Substitutions in an antibody Fv against a bacterial protein-tyrosine-phosphatase

The target was a bacterial protein-tyrosine-phosphatase: MSQTNHQPIRVLFVCLGNICRSPLAEGVFRKLVDEAGLTAHFEIDSAGTGPWHVGEPADRRMQRTARRHGVDLSGHVARQLGREDLARYDHIYVMDRENLEDVLRLDRDGRFRHKVELFRTFDPEPGDGEVPDPYYGGERGFEEVYQIVERTARRLLEHLVSLYKLKETADLSR

The starting Fv, numbered sequentially along each chain, was: VH: EVQLVQSGAEVKKPGASVKVSCKASGYIFTDYSMHWVRQAPGQGLEWMGRINPNSGVTNYAQKFQGRVTMTRDTSISTAYMELSRLRSDDTAVYYCARSDYVYWGQGTLVTVSS VL: QSVLTQPPSVSEAPRQRVTISCSGSSSNIGGRILHWYQQLPGKAPKLLIYYYKHRPAGVSDRFSGSKSGTSASLAISGLQSEDEADYYCAALYLYSFELVFGGGTKLTVL

Folding the sequences together gives this model.
Amino acid sequence: MSQTNHQPIRVLFVCLGNICRSPLAEGVFRKLVDEAGLTAHFEIDSAGTGPWHVGEPADRRMQRTARRHGVDLSGHVARQLGREDLARYDHIYVMDRENLEDVLRLDRDGRFRHKVELFRTFDPEPGDGEVPDPYYGGERGFEEVYQIVERTARRLLEHLVSLYKLKETADLSR
Amino acid sequence: EVQLVQSGAEVKKPGASVKVSCKASGYIFTDYSMHWVRQAPGQGLEWMGRINPNSGVTNYAQKFQGRVTMTRDTSISTAYMELSRLRSDDTAVYYCARSDYVYWGQGTLVTVSS
Amino acid sequence: QSVLTQPPSVSEAPRQRVTISCSGSSSNIGGRILHWYQQLPGKAPKLLIYYYKHRPAGVSDRFSGSKSGTSASLAISGLQSEDEADYYCAALYLYSFELVFGGGTKLTVL
Repeated sequence: MSQTNHQPIRVLFVCLGNICRSPLAEGVFRKLVDEAGLTAHFEIDSAGTGPWHVGEPADRRMQRTARRHGVDLSGHVARQLGREDLARYDHIYVMDRENLEDVLRLDRDGRFRHKVELFRTFDPEPGDGEVPDPYYGGERGFEEVYQIVERTARRLLEHLVSLYKLKETADLSR
Repeated sequence: EVQLVQSGAEVKKPGASVKVSCKASGYIFTDYSMHWVRQAPGQGLEWMGRINPNSGVTNYAQKFQGRVTMTRDTSISTAYMELSRLRSDDTAVYYCARSDYVYWGQGTLVTVSS
Repeated sequence: QSVLTQPPSVSEAPRQRVTISCSGSSSNIGGRILHWYQQLPGKAPKLLIYYYKHRPAGVSDRFSGSKSGTSASLAISGLQSEDEADYYCAALYLYSFELVFGGGTKLTVL
């Protein structure tokens, strides 16, 4: 029947630089998974489509915003998305349409297209369906991104819990 | 404010070496890689390599392998690019640029002549 | 081995619109990330457009970028004499830190 402890559900969050949006999505989703008592069911990571920031920590402004909300990004080291990620991860969530195009371009044979979708489609307040890049904006941009990511990640967790029929003990309806 | 201030112009003979400095201020130096890009007179921009100032890890363009060394001193937030065995076609303005490529140094003219 | 091809020069009258093209050769592995730079005479390059179409803060909305397939375009509307400069596209390969610049385009405002 179900053997939920054999393989974790592998989730990857992807943005351009892997220093703002995708590390935040990783951190927020991990926090929600842990609060739900589902830590053993998930493997969670993030990556960037661009190489600019490989080896760098999460953006300090993003870290400050996340910390105000109880999310710790201090261990993050930016990395670039590779073809091996497409095979390894079960679900790949991209922050904007440029990210989507770049990920799908990496999948030249089209074998993994079913895994890749816009993260913000899970936001009940979807806007244009993208998570804005706060890098070049002011402090308000980082808080706005946090709010979008938190709402979206909460609904994503509800979706994955339902999809995989996981046993949860946390109140996800809050 | 983020600033990258480079060392002054240099005149060198063929066969010599040059070491250009790039002092960073206004941000945490170890958070961003530093890139080096040069521009020969009347020509386009040419990427030379980068250094991660936290780890010291470098990556060089194939053209410069064996002649370029990129280093840093984190105590004074300064990156260095050294180019050896200079030739006349190494005459160029040498730029440092932060990994986001928004912030560039002012450029350092290196002239290689007999 | 991608080569970024730009026209060597373009010219247009003040207040008009100009488009500068950048064509990649044929690298389809990993896609490319493409930026645009303005270089005024004697100055360091200035980032105008990152990741095909996005403007950093402080860059006028007269500058816009777009892409189609393996090529990209920089458009400058409402041309001003201060826009006379060299313009470069630059691409990054996903599996290296190498940055490849186009040959540059000299813009003249007539």

All structures and effects described here were computed, and none was determined by experiment.

The mutant with VH D31I and VH Y101W, modelled with the target, was seemingly a weaker binder than the starting sequence. In CDR-H1, D31 had lain against target P57 and formed a salt bridge with target R60, whereas Y101 in CDR-H3 had made no steady contact. The mutant could not be placed reliably on the target, so its contacts were unknown. Isoleucine cannot pair with an arginine's charge, but the larger tryptophan may also have been responsible.

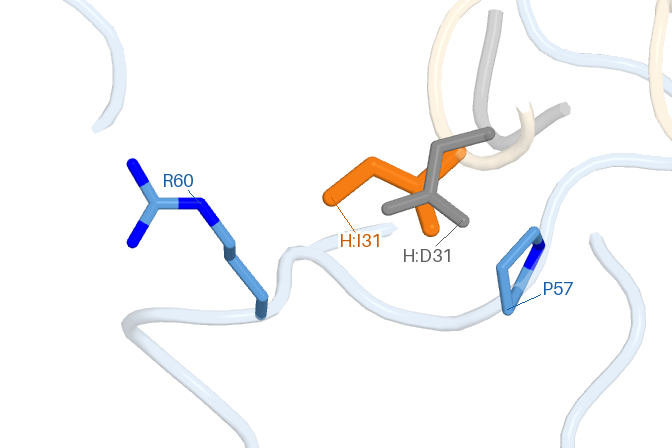
VH D31I is shown near target P57 and R60, with the old side chain gray, the new one orange and target residues blue. In every panel, a dashed line is a polar contact in that particular model; the discussion ignores those that don't recur across predictions.

According to the structural model, VL I33F increased binding to the target. Both side chains at this CDR-L1 position rested against target L16 and W52, a hydrophobic patch that the aromatic ring may have covered better. Nearby, VL R32 gained contact with target E98 and a salt bridge to target D102, and VL S96 gained a backbone hydrogen bond to target W52. Meanwhile, VH Y32, VL Y51 and VL Y95 lost their packing against target E56, E98 and L106, respectively. The benefit may therefore have come partly from a resettling of the whole Fv. This mutant became the parent sequence.

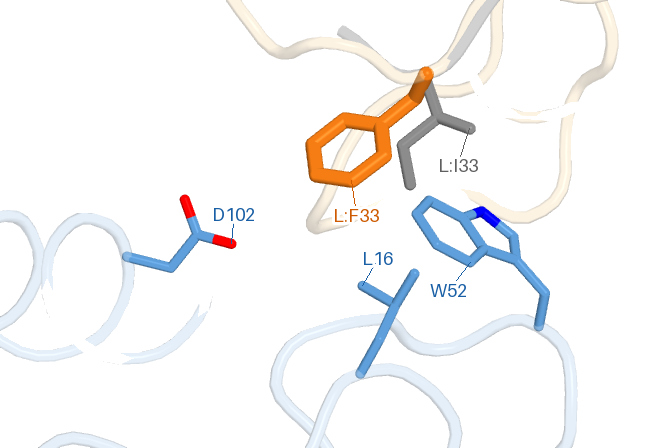
VL I33F is shown with target L16, W52 and D102, the old binder overlaid on the new pose.

In comparison to the parent sequence, the binder carrying VH N52Q showed essentially no change in predicted affinity. N52 in CDR-H2 had only grazed target V54 and G55. The longer glutamine reached G55 and hydrogen-bonded to its backbone, but this may merely have replaced a similar bond to water. The substitution was not kept.

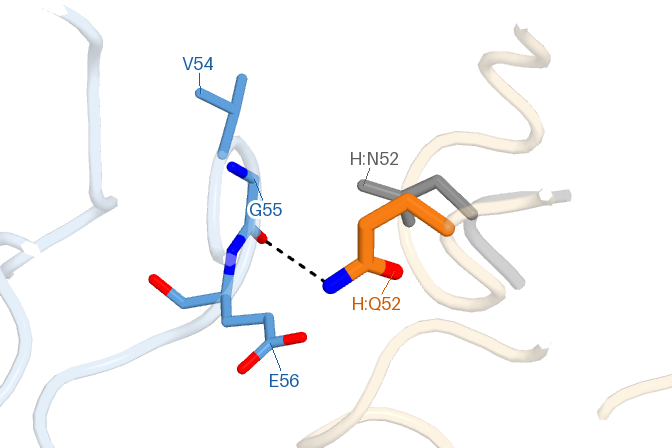
VH N52Q is shown with target V54, G55 and E56.

Given VL L92Y, predicted binding dropped. Leucine and tyrosine at this CDR-L3 position both packed against target W52, so the contacts did not explain the loss. Possibly the space suited a compact aliphatic group better than a long, rigid ring. L92 was retained.

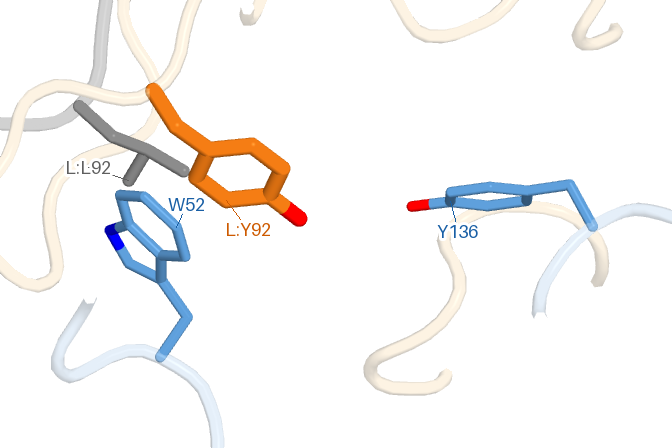
VL L92Y is shown with target W52 and Y136.

What VH I28F and VL Y50W did together, basically, was leave modelled binding as it was. Residue 28 in CDR-H1 still lay against target R60, and framework residue 50 against target Y136, while VL F97 lost contact with target P51. The larger rings found no new partners, which may be why they brought no net benefit. Neither was carried forward.

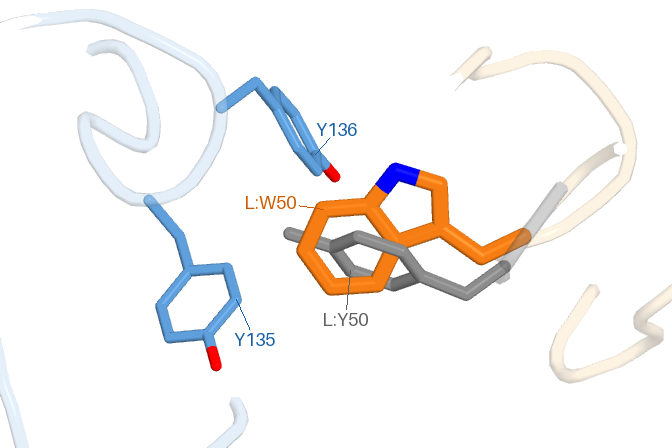
VL Y50W is shown with target Y135 and Y136.

The predicted outcome of VH Y32R for engagement of the target was an improvement. The CDR-H1 tyrosine had made only marginal contact with target E56. Arginine packed against that residue and formed salt bridges with both it and target D59. A long, positively charged side chain apparently complemented this acidic loop better than a neutral ring did. The substitution joined VL I33F in the parent sequence.

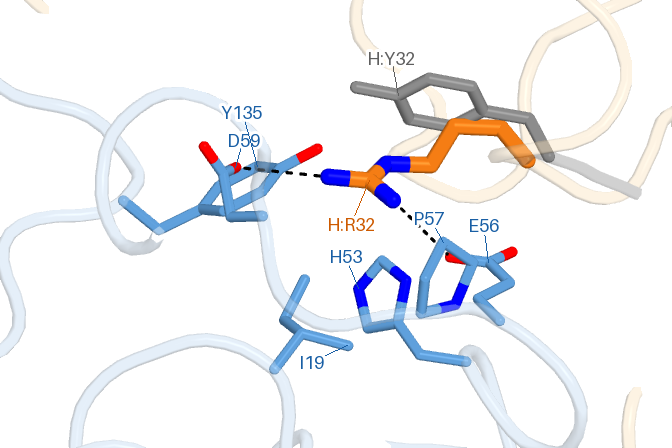
VH Y32R is shown with target I19, H53, E56, P57, D59 and Y135.

The mutant with VH D31N and VL Y95S appeared in the model to be a much weaker binder. Asparagine, similar in shape to aspartate but uncharged, stayed against target P57 but lost the packing and salt bridge with target R60. In CDR-L3, Y95 had rested against target Q80, whereas the small serine had no lasting contact. VH R32 also came close to the like charge of target R61. Any of these changes could have contributed, and the parent sequence was retained.

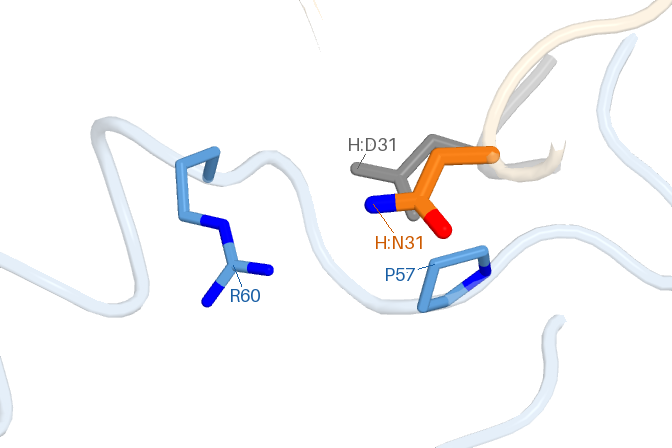
VH D31N is shown with target P57 and R60.

According to the model, VL G31L combined with VL Y51F increased binding. Neither glycine nor leucine at position 31 in CDR-L1 touched the target consistently. In CDR-L2, Y51 had contacted target L16 and Y136, whereas F51 kept only L16, and VL R32 lost a salt bridge it had been making with target E101. The contacts thus offered no explanation for the gain. Removing a hydroxyl beside a hydrophobic residue might have helped, as might restricting a flexible loop, but the substitutions were not tested separately. Both entered the parent sequence.

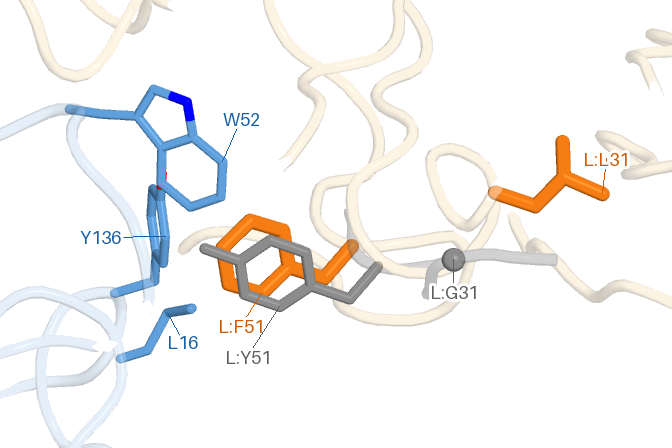
VL Y51F and VL G31L are shown with target L16, W52 and Y136.

Relative to the parent sequence, the binder carrying VL Y50R and VL L92R showed a loss of predicted affinity. The arginines lay against target Y136 and W52, respectively, as their predecessors had, and VL F51 gained contact with target Y136. Neither arginine found an acidic partner, so the cost may have come from partly burying charge on aromatic surfaces. The pair was not kept.

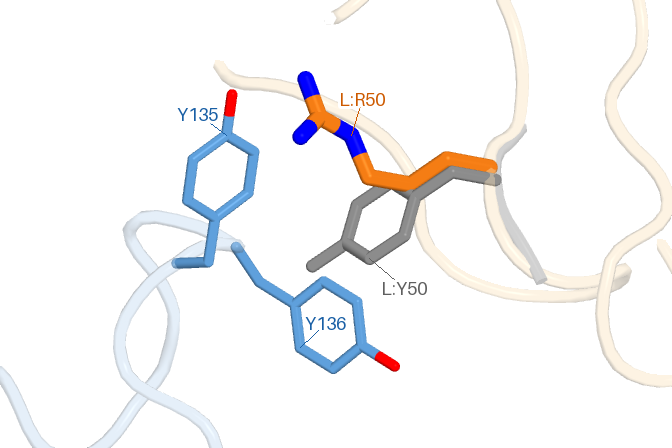
VL Y50R is shown with target Y135 and Y136.

With VH D100Y, computed binding fell. The CDR-H3 aspartate had packed against target Y135 alone, while tyrosine spread across target W52, H53, Y135 and Y136. VH N52 gained a hydrogen bond to the backbone of target V54, and VL F51 reached target Y136, but VH S99 lost its hydrogen bond to target E56. The bulky ring may have disturbed the loop's fit by more than its extra contact repaid. D100 stayed.

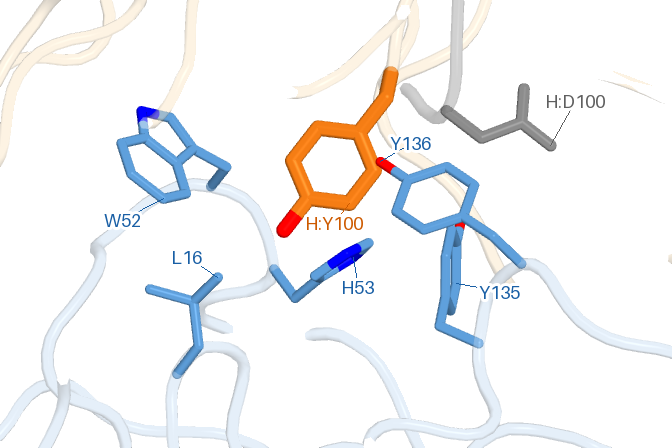
VH D100Y is shown with target L16, W52, H53, Y135 and Y136.

What VL R32Y did was sharply reduce predicted binding. This CDR-L1 arginine had packed against target E98 and formed salt bridges with target E98 and D102, despite the nearby positive charge of target R105. Tyrosine made no steady contact. VL F33 moved from target W52 to E98 and D102, VL S96 lost its backbone hydrogen bond to W52, and VL G30 gained one to target R105. The arginine therefore seemed to hold the light chain in register on the acidic helix, and it was retained.

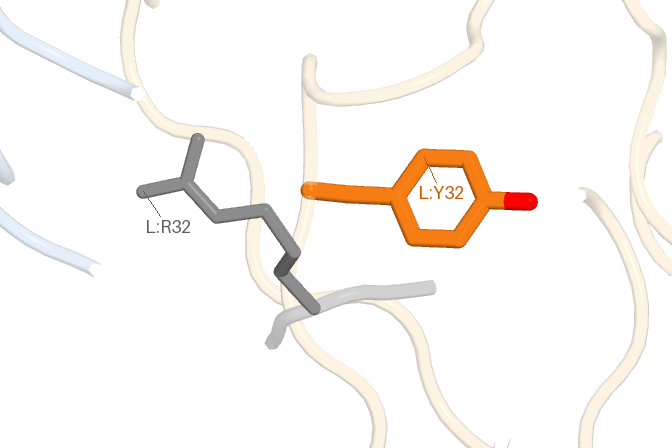
VL R32Y is shown with the old binder overlaid on the new pose and no target residue near enough to draw.

The modelled outcome of VH D100L for engagement of the target was a loss. Leucine gave up the aspartate's contact with target Y135 and lay against target W52 and H53 instead, while VL F97 also gained contact with W52. As with tyrosine, reaching these rings did not pay, suggesting that the position preferred a small polar or acidic side chain. The parent sequence was unchanged.

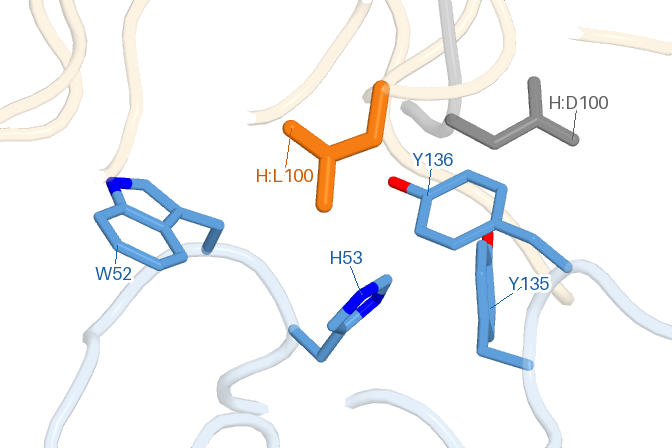
VH D100L is shown with target W52, H53, Y135 and Y136.

The mutant with VH R32Y and VL Y95S was, as modelled, a far weaker binder. The restored tyrosine only brushed target E56, D59 and Y135, forfeiting the arginine's salt bridges, and serine again failed to keep the contact with target Q80. This agreed with the earlier benefit of VH Y32R, although the share due to VL Y95S, never tested alone, remained unknown. Neither substitution was kept.

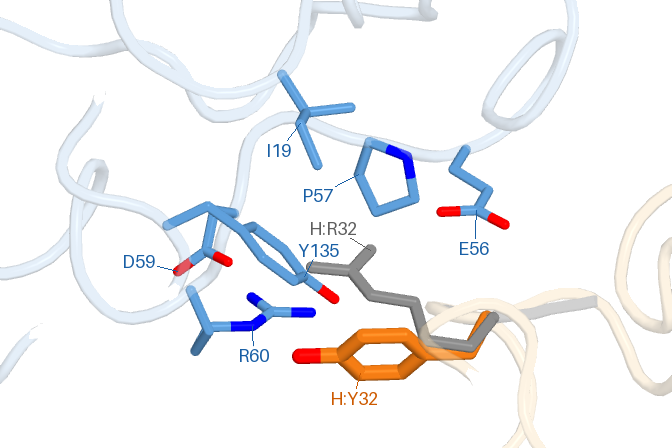
VH R32Y is shown with target I19, E56, P57, D59, R60 and Y135.

According to the model, VH D31L with VL L94V greatly decreased binding. D31 had contacted target P57 and paired with target R60, and L94 in CDR-L3 had packed against target W52 and D102. No dependable pose emerged for the mutant, and it was not carried forward. Every mutant lacking D31 had fared worse, which suggested that its charge mattered, though each carried a second substitution.

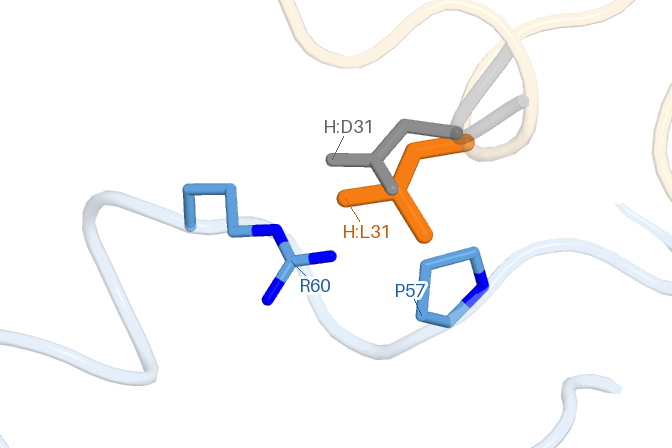
VH D31L is shown near target P57 and R60, the mutant overlaid on the earlier design's pose.

The best design carried VH Y32R and VL G31L, I33F and Y51F. It was predicted to bind far better than the starting Fv, with moderate confidence in the modelled interface. Its sequence was: VH: EVQLVQSGAEVKKPGASVKVSCKASGYIFTDRSMHWVRQAPGQGLEWMGRINPNSGVTNYAQKFQGRVTMTRDTSISTAYMELSRLRSDDTAVYYCARSDYVYWGQGTLVTVSS VL: QSVLTQPPSVSEAPRQRVTISCSGSSSNIGLRFLHWYQQLPGKAPKLLIYFYKHRPAGVSDRFSGSKSGTSASLAISGLQSEDEADYYCAALYLYSFELVFGGGTKLTVL

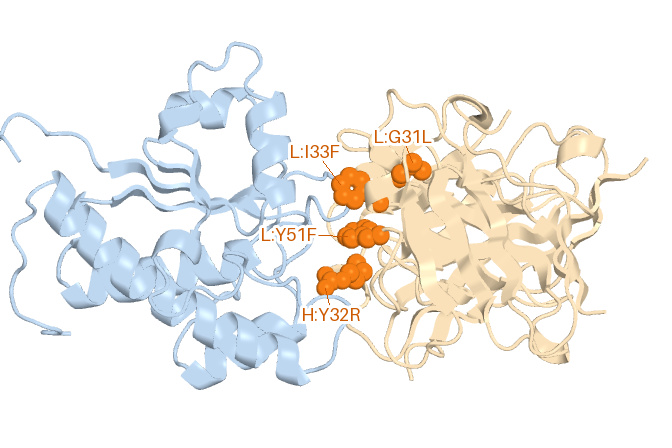
The whole final complex is shown with the target pale blue, the binder pale orange and the side chains that differ from the start as orange spheres.

Overall, the predictions favored a binder that matched the target's charges on either side of a hydrophobic patch. The clearest preferences were for arginine at VH 32, facing target E56 and D59, and at VL 32, facing target E98 and D102. Aspartate at VH 31, opposite target R60, also appeared worth keeping, as did the hydrogen bonds from VH S33 and S99 to target E56. Around target L16 and W52, the predictions favored phenylalanine at VL 33 and leucine at VL 92. VL F51 was supported only together with L31, and the case for VL L94 and Y95 likewise rested on paired substitutions. Beside target Y135, the small aspartate at VH 100 was preferred.

The predictions argued against removing the paired charges, placing arginines on aromatic surfaces without an acidic partner, putting tyrosine at VL 92, or putting larger hydrophobic residues at VH 100. Bigger rings at VH 28 and VL 50, or a longer amide at VH 52, offered no predicted advantage.